# A minibinder against a DUF370 protein

The target, a DUF370 domain-containing protein from Eubacteriales: MYVHIGQDYMLPVRDIVSVFDLDTATWSKHTRSLIARLSDEGRVVTACEDLPKSAVLCDGALGEILYISQLSPAVLARRIQNGTTGL

The starting binder, 75 residues long: DDDGYVDFIIKGKNGKWAQFTASAEDDDDEEYFAILKKYFSDTFSDEIAEFHAENAVSYLKENGISAKEFLKQFQ

Structure prediction before any mutation:
Amino acid sequence: MYVHIGQDYMLPVRDIVSVFDLDTATWSKHTRSLIARLSDEGRVVTACEDLPKSAVLCDGALGEILYISQLSPAVLARRIQNGTTGL
Amino acid sequence: DDDGYVDFIIKGKNGKWAQFTASAEDDDDEEYFAILKKYFSDTFSDEIAEFHAENAVSYLKENGISAKEFLKQFQ
Repeated sequence: MYVHIGQDYMLPVRDIVSVFDLDTATWSKHTRSLIARLSDEGRVVTACEDLPKSAVLCDGALGEILYISQLSPAVLARRIQNGTTGL
Repeated sequence: DDDGYVDFIIKGKNGKWAQFTASAEDDDDEEYFAILKKYFSDTFSDEIAEFHAENAVSYLKENGISAKEFLKQFQ
């Protein structure tokens, strides 16, 4: 089961562990530290062509990957919880 | 669709998800953190479990919600 998060990125739902808002979740130092670490490790993937709104944290076979999406957390939550492929 | 007040969506056990808002204040309550981290460590790596727990603690303390009540969302 896969979720489309922007551009050509389809993510398996079982790999998705969290989604967070890039404007408000970054109020937390814990969120900023996570983003900085993953960026330093080359684990951030840009999956948007417009204003970034959310980050999708995955933990699968390649370890932790953070995908940046133009979709809101609410939209992604619906897709994840409904099991919709987004295609 | 909610009214756009969702800042975090996190996975728990049984394919269930919890939603909550970001807090500008960092709360380091050790008891809340230990309960939440233990719960998330059953499913996730220690680093992810800590990330979920740290952000959730701040939300729970700000809104007066117990860790037990929060975890009911995953049942």

The site centers on a target strand running from V17 to D21. It is flanked by a helix bearing P73, A74, A77, I80 and Q81, and by a largely helical stretch from T24 to R37. Target residues V13, R14, I16, L57, D59 and E64 also line the site.

All structures and outcomes here come from computation, and none is measured in an experiment. Each design makes swaps in the parent, the best binder so far.

## The central strand and its flanks

Is the design with F8->L, W17->R, F51->M and H52->F predicted to be a stronger binder than the parent, or a weaker one?

A far weaker one. Binder L8 keeps target F20 but loses A25, and M51 no longer reaches target L57. R17 hydrogen-bonds to the target backbone but gives up packing against I16, V17 and Q81, while F52 cannot make histidine's hydrogen bond to target V17. The binder also shifts position, so blame is hard to assign.

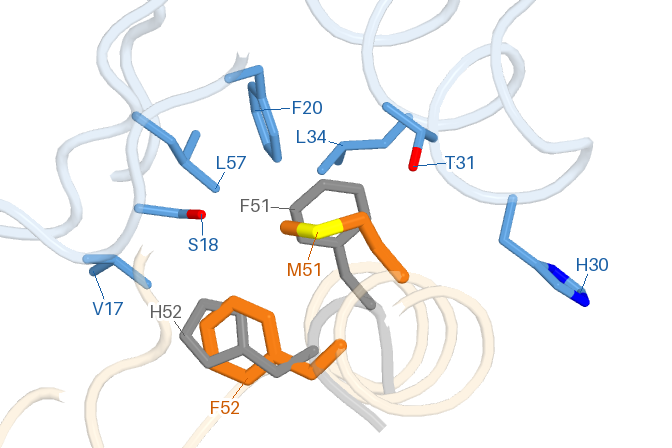
F51->M and H52->F near target V17, F20, L34 and L57, with old side chains gray, new ones orange and target residues blue. In every panel, a dashed line is a polar contact in that particular model; the description keeps to bonds found in a majority of the models.

Would you keep or drop the design with S23->F and H52->T?

Drop it; predicted binding suffers. Binder S23 only grazes target W27 and S28, and F23 finds no lasting partner. T52 loses the hydrogen bond to the backbone of target V17. Both replacements of H52 remove that bond, which suggests it matters, though neither is tested alone.

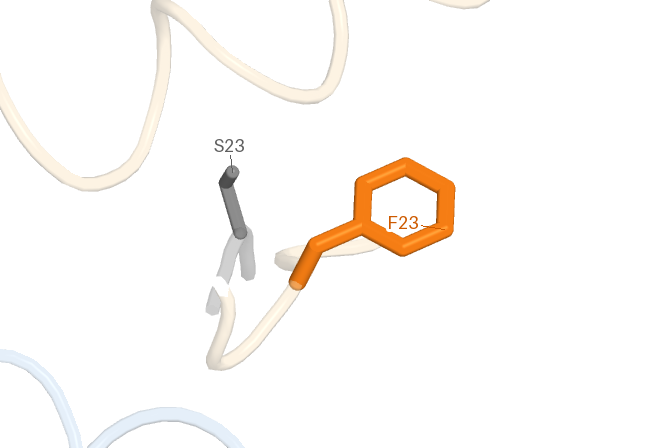
S23->F, with no target residue near enough to draw.

Do I9->L and N55->T sacrifice predicted binding strength?

No, it improves, and both swaps enter the parent. Binder L9 keeps the backbone pairing with target V19, while its side chain leaves P73 and reaches I80 and Q81. Leucine branches farther from the backbone than isoleucine, which may suit that end of the helix. T55 gives up a hydrogen bond to target S28 and only brushes T31.

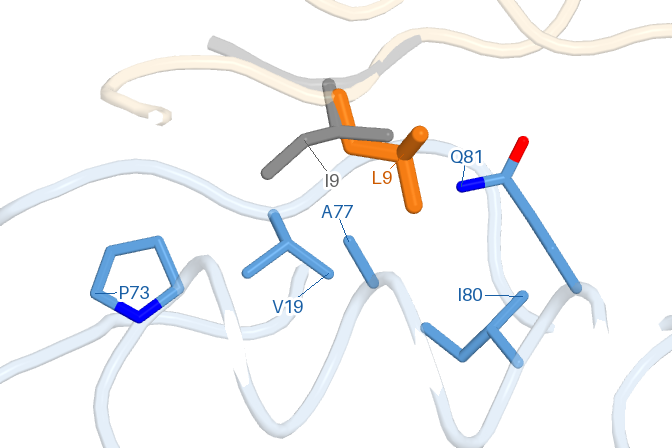
I9->L among target V19, P73, A77, I80 and Q81.

Should W17->Y with E54->D give a stronger or a weaker binder?

A weaker one, by prediction. Binder Y17 adds hydrogen bonds to the backbone of target V13 and I16 but loses packing against V17. The shorter D54 still bonds to target S28 but drops glutamate's hydrogen bonds to H30 and T31. Either loss could contribute.

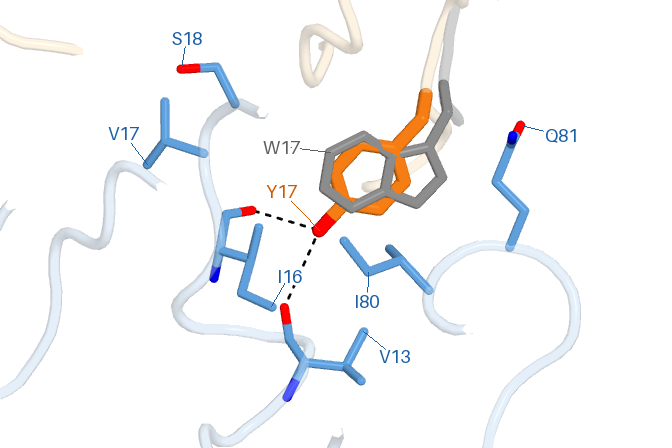
W17->Y beside target V13, I16, V17, I80 and Q81.

## The binder's first strand

Is the design with F8->L and L9->F one to keep?

No; computed binding suffers badly. Binder L8 still meets target F20, but F9 lies against P73 and A74 instead of I80 and Q81. The rigid ring may fit this surface less well than leucine. Elsewhere, binder I48 loses target V17 and D59.

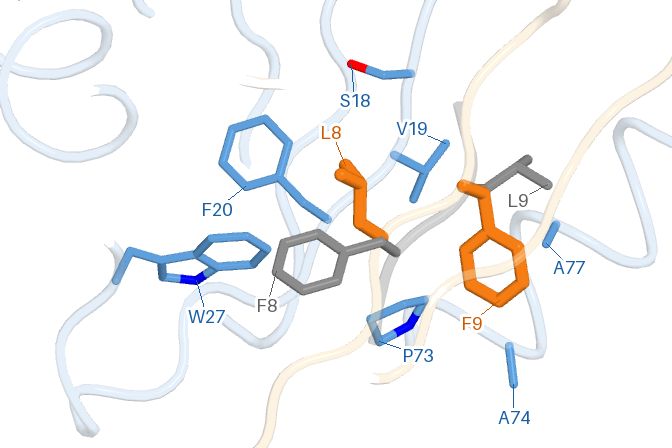
L9->F and F8->L with target V19, F20, P73, A74 and A77.

Does pairing L9->F with I10->M cost binding strength?

Yes, modelled strength falls. Binder F9 again misses target I80 and Q81, and here it also stops packing against V19 as the binder settles differently. M10, like isoleucine, hardly meets target V17 and S18. The shared phenylalanine is the likelier cause.

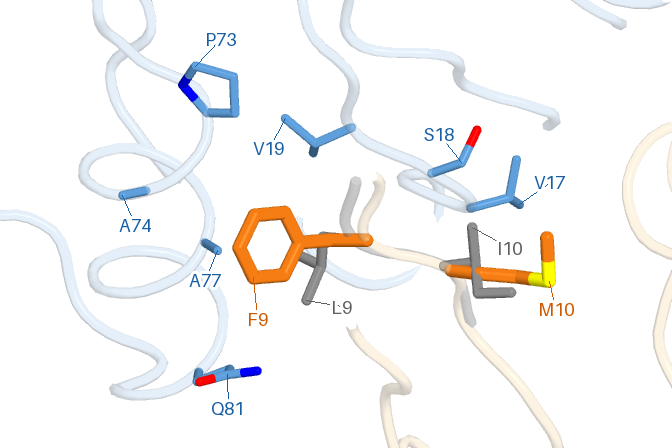
L9->F and I10->M near target V17, S18, V19, P73 and A77.

## The binder's helix and loops

Which describes the design with E47->L and E54->D: stronger than the parent, or weaker?

Stronger, in the prediction, and both swaps carry forward. Binder E47 forms a salt bridge with target R37 but sits near the like-charged E64. Leucine gives up the bridge, removes that repulsion and rests against target L34 and R37, plausibly a good trade. D54 exchanges glutamate's wider hydrogen bonding for a bond to target H30. Since D54 also appears in a losing design, L47 may be the main contributor, but it is not isolated.

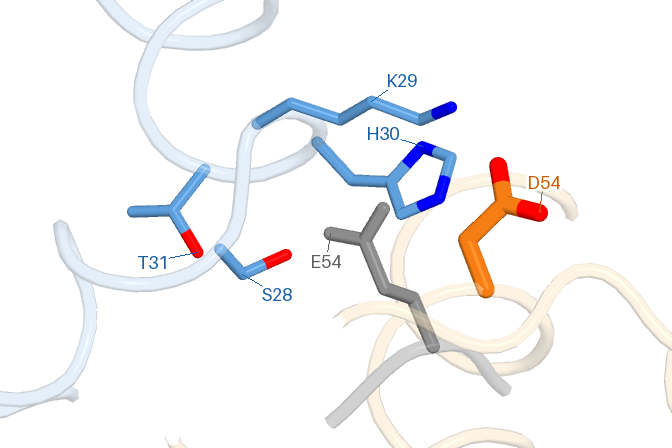
E54->D beside target S28, K29, H30 and T31.

Would you hold on to V6->Q and K11->R, or let them go?

Let them go; expected binding worsens. Binder V6 lies against target P73, A74 and A77, whereas Q6 leaves that nonpolar patch to hydrogen-bond with D21, S28 and T31. R11 reproduces lysine's contacts with target V13, R14, I16 and V17, so the uncovered patch is the more evident explanation.

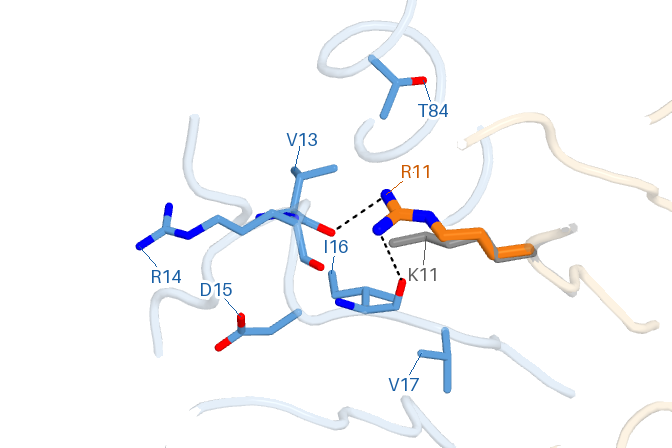
K11->R with target V13, R14, I16 and V17.

Is binding strength given up with D7->N and S23->E?

Yes, predicted strength drops sharply. Binder N7 replaces a like-charge approach to target D21 with a hydrogen bond, but loses the bond to T24. E23 makes no stable contact. Binder V6 also leaves target P73 and A74, and F8 leaves target A25. These losses may contribute, but the swapped residues' own contacts do not explain so large a fall.

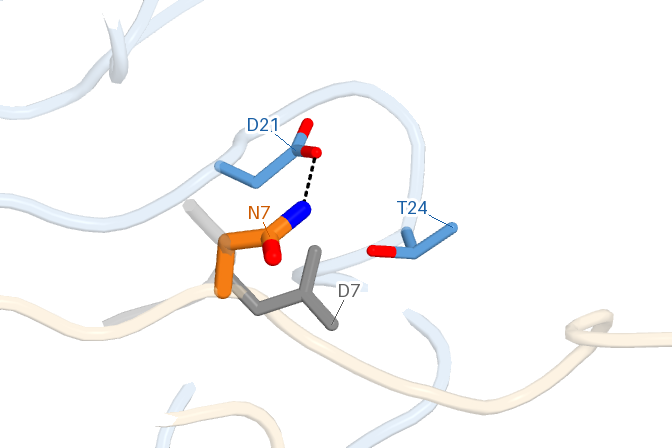
D7->N next to target D21 and T24.

## Packing along the strand and helix

Do D7->V, L9->G, K11->H and D54->E make a stronger binder or a weaker one?

A much weaker one, as modelled. The backbone pairing survives, but G9 has no side chain to cover target V19, A77 and I80, and glycine may also loosen the strand. Binder V7 trades its hydrogen bond to target T24 for packing, H11 loses the bond to target R14, and E54 still engages target H30. Backbone pairing alone seems insufficient.

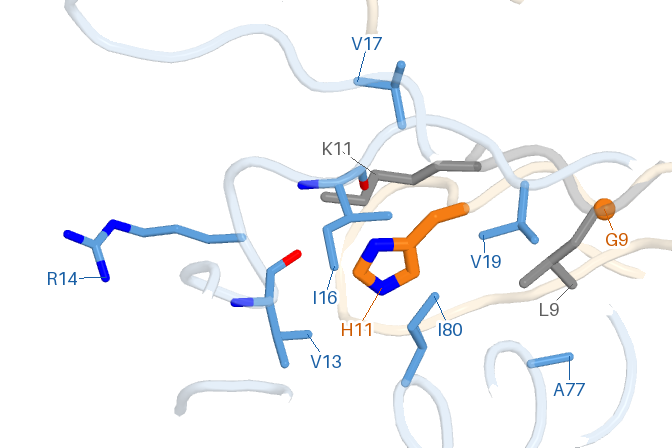
K11->H and L9->G among target V13, I16, V17, V19, A77 and I80.

Would you keep the design with L9->I, D26->W, F51->I and D54->R?

Drop it; predicted binding is far poorer. Binder I9 loses target I80, and the smaller I51 loses target F20 and T31. W26 and R54 stay in contact but forfeit the aspartates' hydrogen bonds to target S28, K29 and H30. Packing and polar contacts erode together, so no single swap can be blamed.

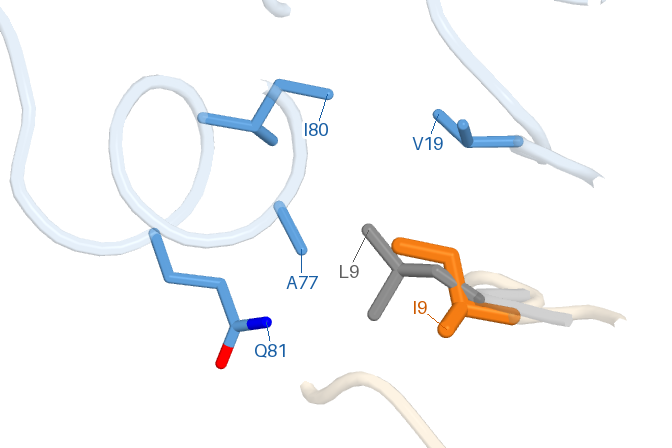
L9->I with target V19, A77, I80 and Q81.

Do I10->M and I48->V sacrifice binding strength?

Yes, computed strength declines. Binder M10 stays at the margin of the interface. V48, a carbon smaller than isoleucine, holds target V17 and D59 but no longer reaches E64, and binder D28 loses its hydrogen bond to target H30. The shorter reach may matter, although M10 is present in an earlier losing design too.

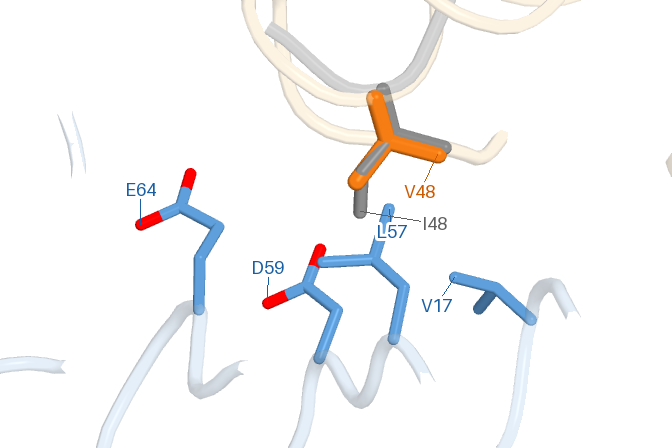
I48->V near target V17, L57, D59 and E64.

## The second strand and the surface around target H30

Is the design with W17->Y and D26->P stronger or weaker than the parent?

Weaker, by prediction. Binder Y17 again trades packing on target V17 for hydrogen bonds to V13 and I16. Proline cannot supply aspartate's bonds to target S28 and K29, and nearby binder D28 loses both its salt bridge with target K29 and its bond to H30. Disruption of this polar loop is a plausible cause.

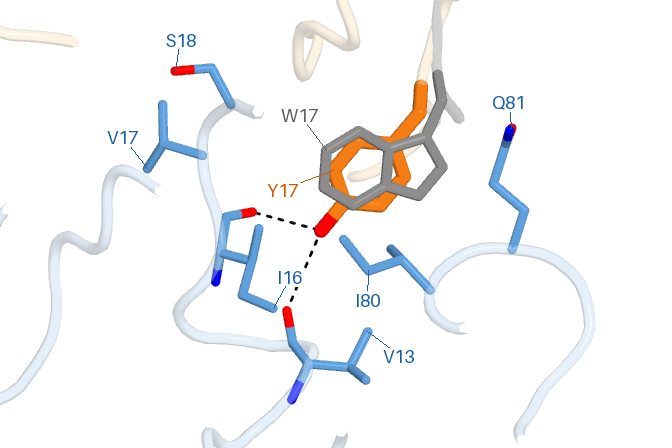
W17->Y among target V13, I16, V17, I80 and Q81.

Should D7->G and A22->M be kept or dropped?

Dropped; modelled binding suffers. Binder M22 extends beyond target T24 to A25, W27 and S28, while G7 keeps the backbone pairing with target D21 but loses the hydrogen bond to T24. Every replacement of D7 loses that bond and fares worse, always alongside other swaps, which hints that the bond is valuable.

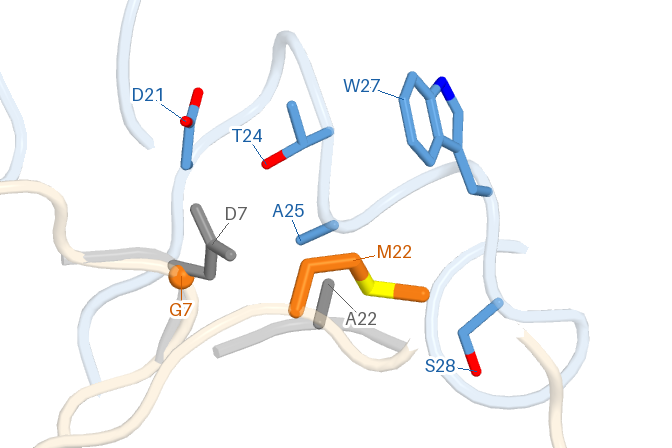
D7->G and A22->M with target D21, T24, A25, W27 and S28.

Do D1->G, W17->Y, A18->V and Q19->E come at a cost in binding strength?

No, predicted strength improves, and this becomes the parent. Binder E19 hydrogen-bonds to target Q81, which glutamine only skims. Y17 bonds to the backbone of target V13 and I16 while lying against I80 and Q81. G1 and V18 have no lasting target contact, though valine generally favors strands. Because Y17 also occurs in two losing designs, the gain probably depends on its companions.

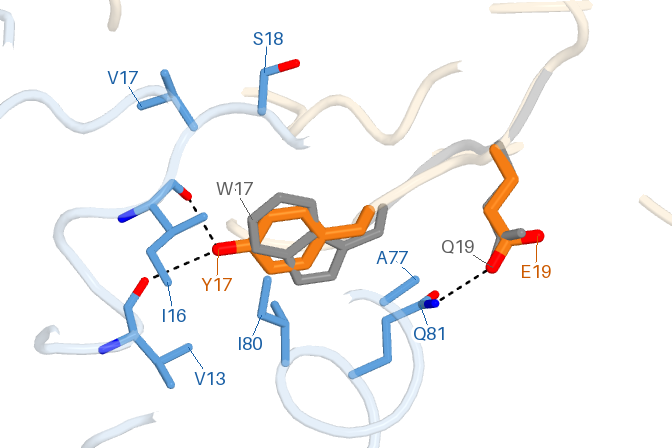
W17->Y and Q19->E beside target V13, I16, A77, I80 and Q81.

With F8->I, L47->Q, F51->T and D54->T, is the binder stronger or weaker?

Weaker, as computed, so the parent stands. Binder I8 loses target A25, and T54 loses the hydrogen bond to target H30. Q47 adds bonds to target S33 and R37, and T51 bonds to the backbone of target H30. These polar gains may not repay the loss of nonpolar bulk over target F20 and L34.

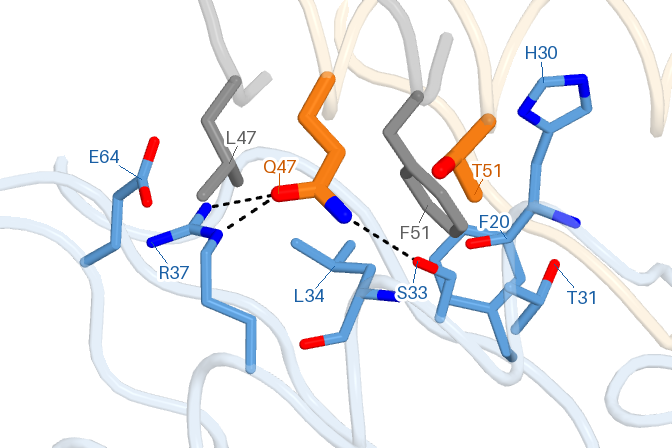
F51->T and L47->Q near target F20, H30, S33, L34 and R37.

## The whole interface

The best design carries D1->G, I9->L, W17->Y, A18->V, Q19->E, E47->L, E54->D and N55->T. It is predicted to bind far better than the start, and its interface is modelled with confidence.

Its sequence: GDDGYVDFLIKGKNGKYVEFTASAEDDDDEEYFAILKKYFSDTFSDLIAEFHADTAVSYLKENGISAKEFLKQFQ

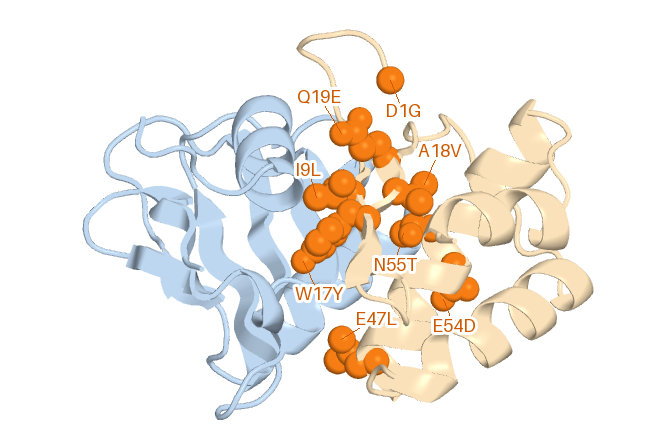
The whole complex, with the target pale blue, the binder pale orange and side chains that differ from the start as orange spheres.

The predictions favor a binder strand whose backbone, at positions 7, 9 and 11, pairs with target D21, V19 and V17. Nonpolar side chains support it: binder V6 covers target P73 and A74, aromatic F8 spans target F20 and A25, and L9 reaches target I80 and Q81. On the second strand, an aromatic residue at 17 and a hydrogen-bond acceptor at 19 meet the same target helix.

On the binder's helix, they favor leucine at 47 against target L34 and R37, isoleucine at 48 across target V17, D59 and E64, and phenylalanine at 51 over target F20 and L34. The favored polar contacts join binder D7 to target T24, binder D26 and D28 to target S28 through H30, binder H52 to the backbone of target V17, and binder D54 to target H30.

They disfavor designs with glycine or phenylalanine at 9, glutamine at 6, smaller side chains at 8, 48 or 51, or replacements for D7, D26 or H52. Since every design changes several residues together, each of these preferences remains an inference.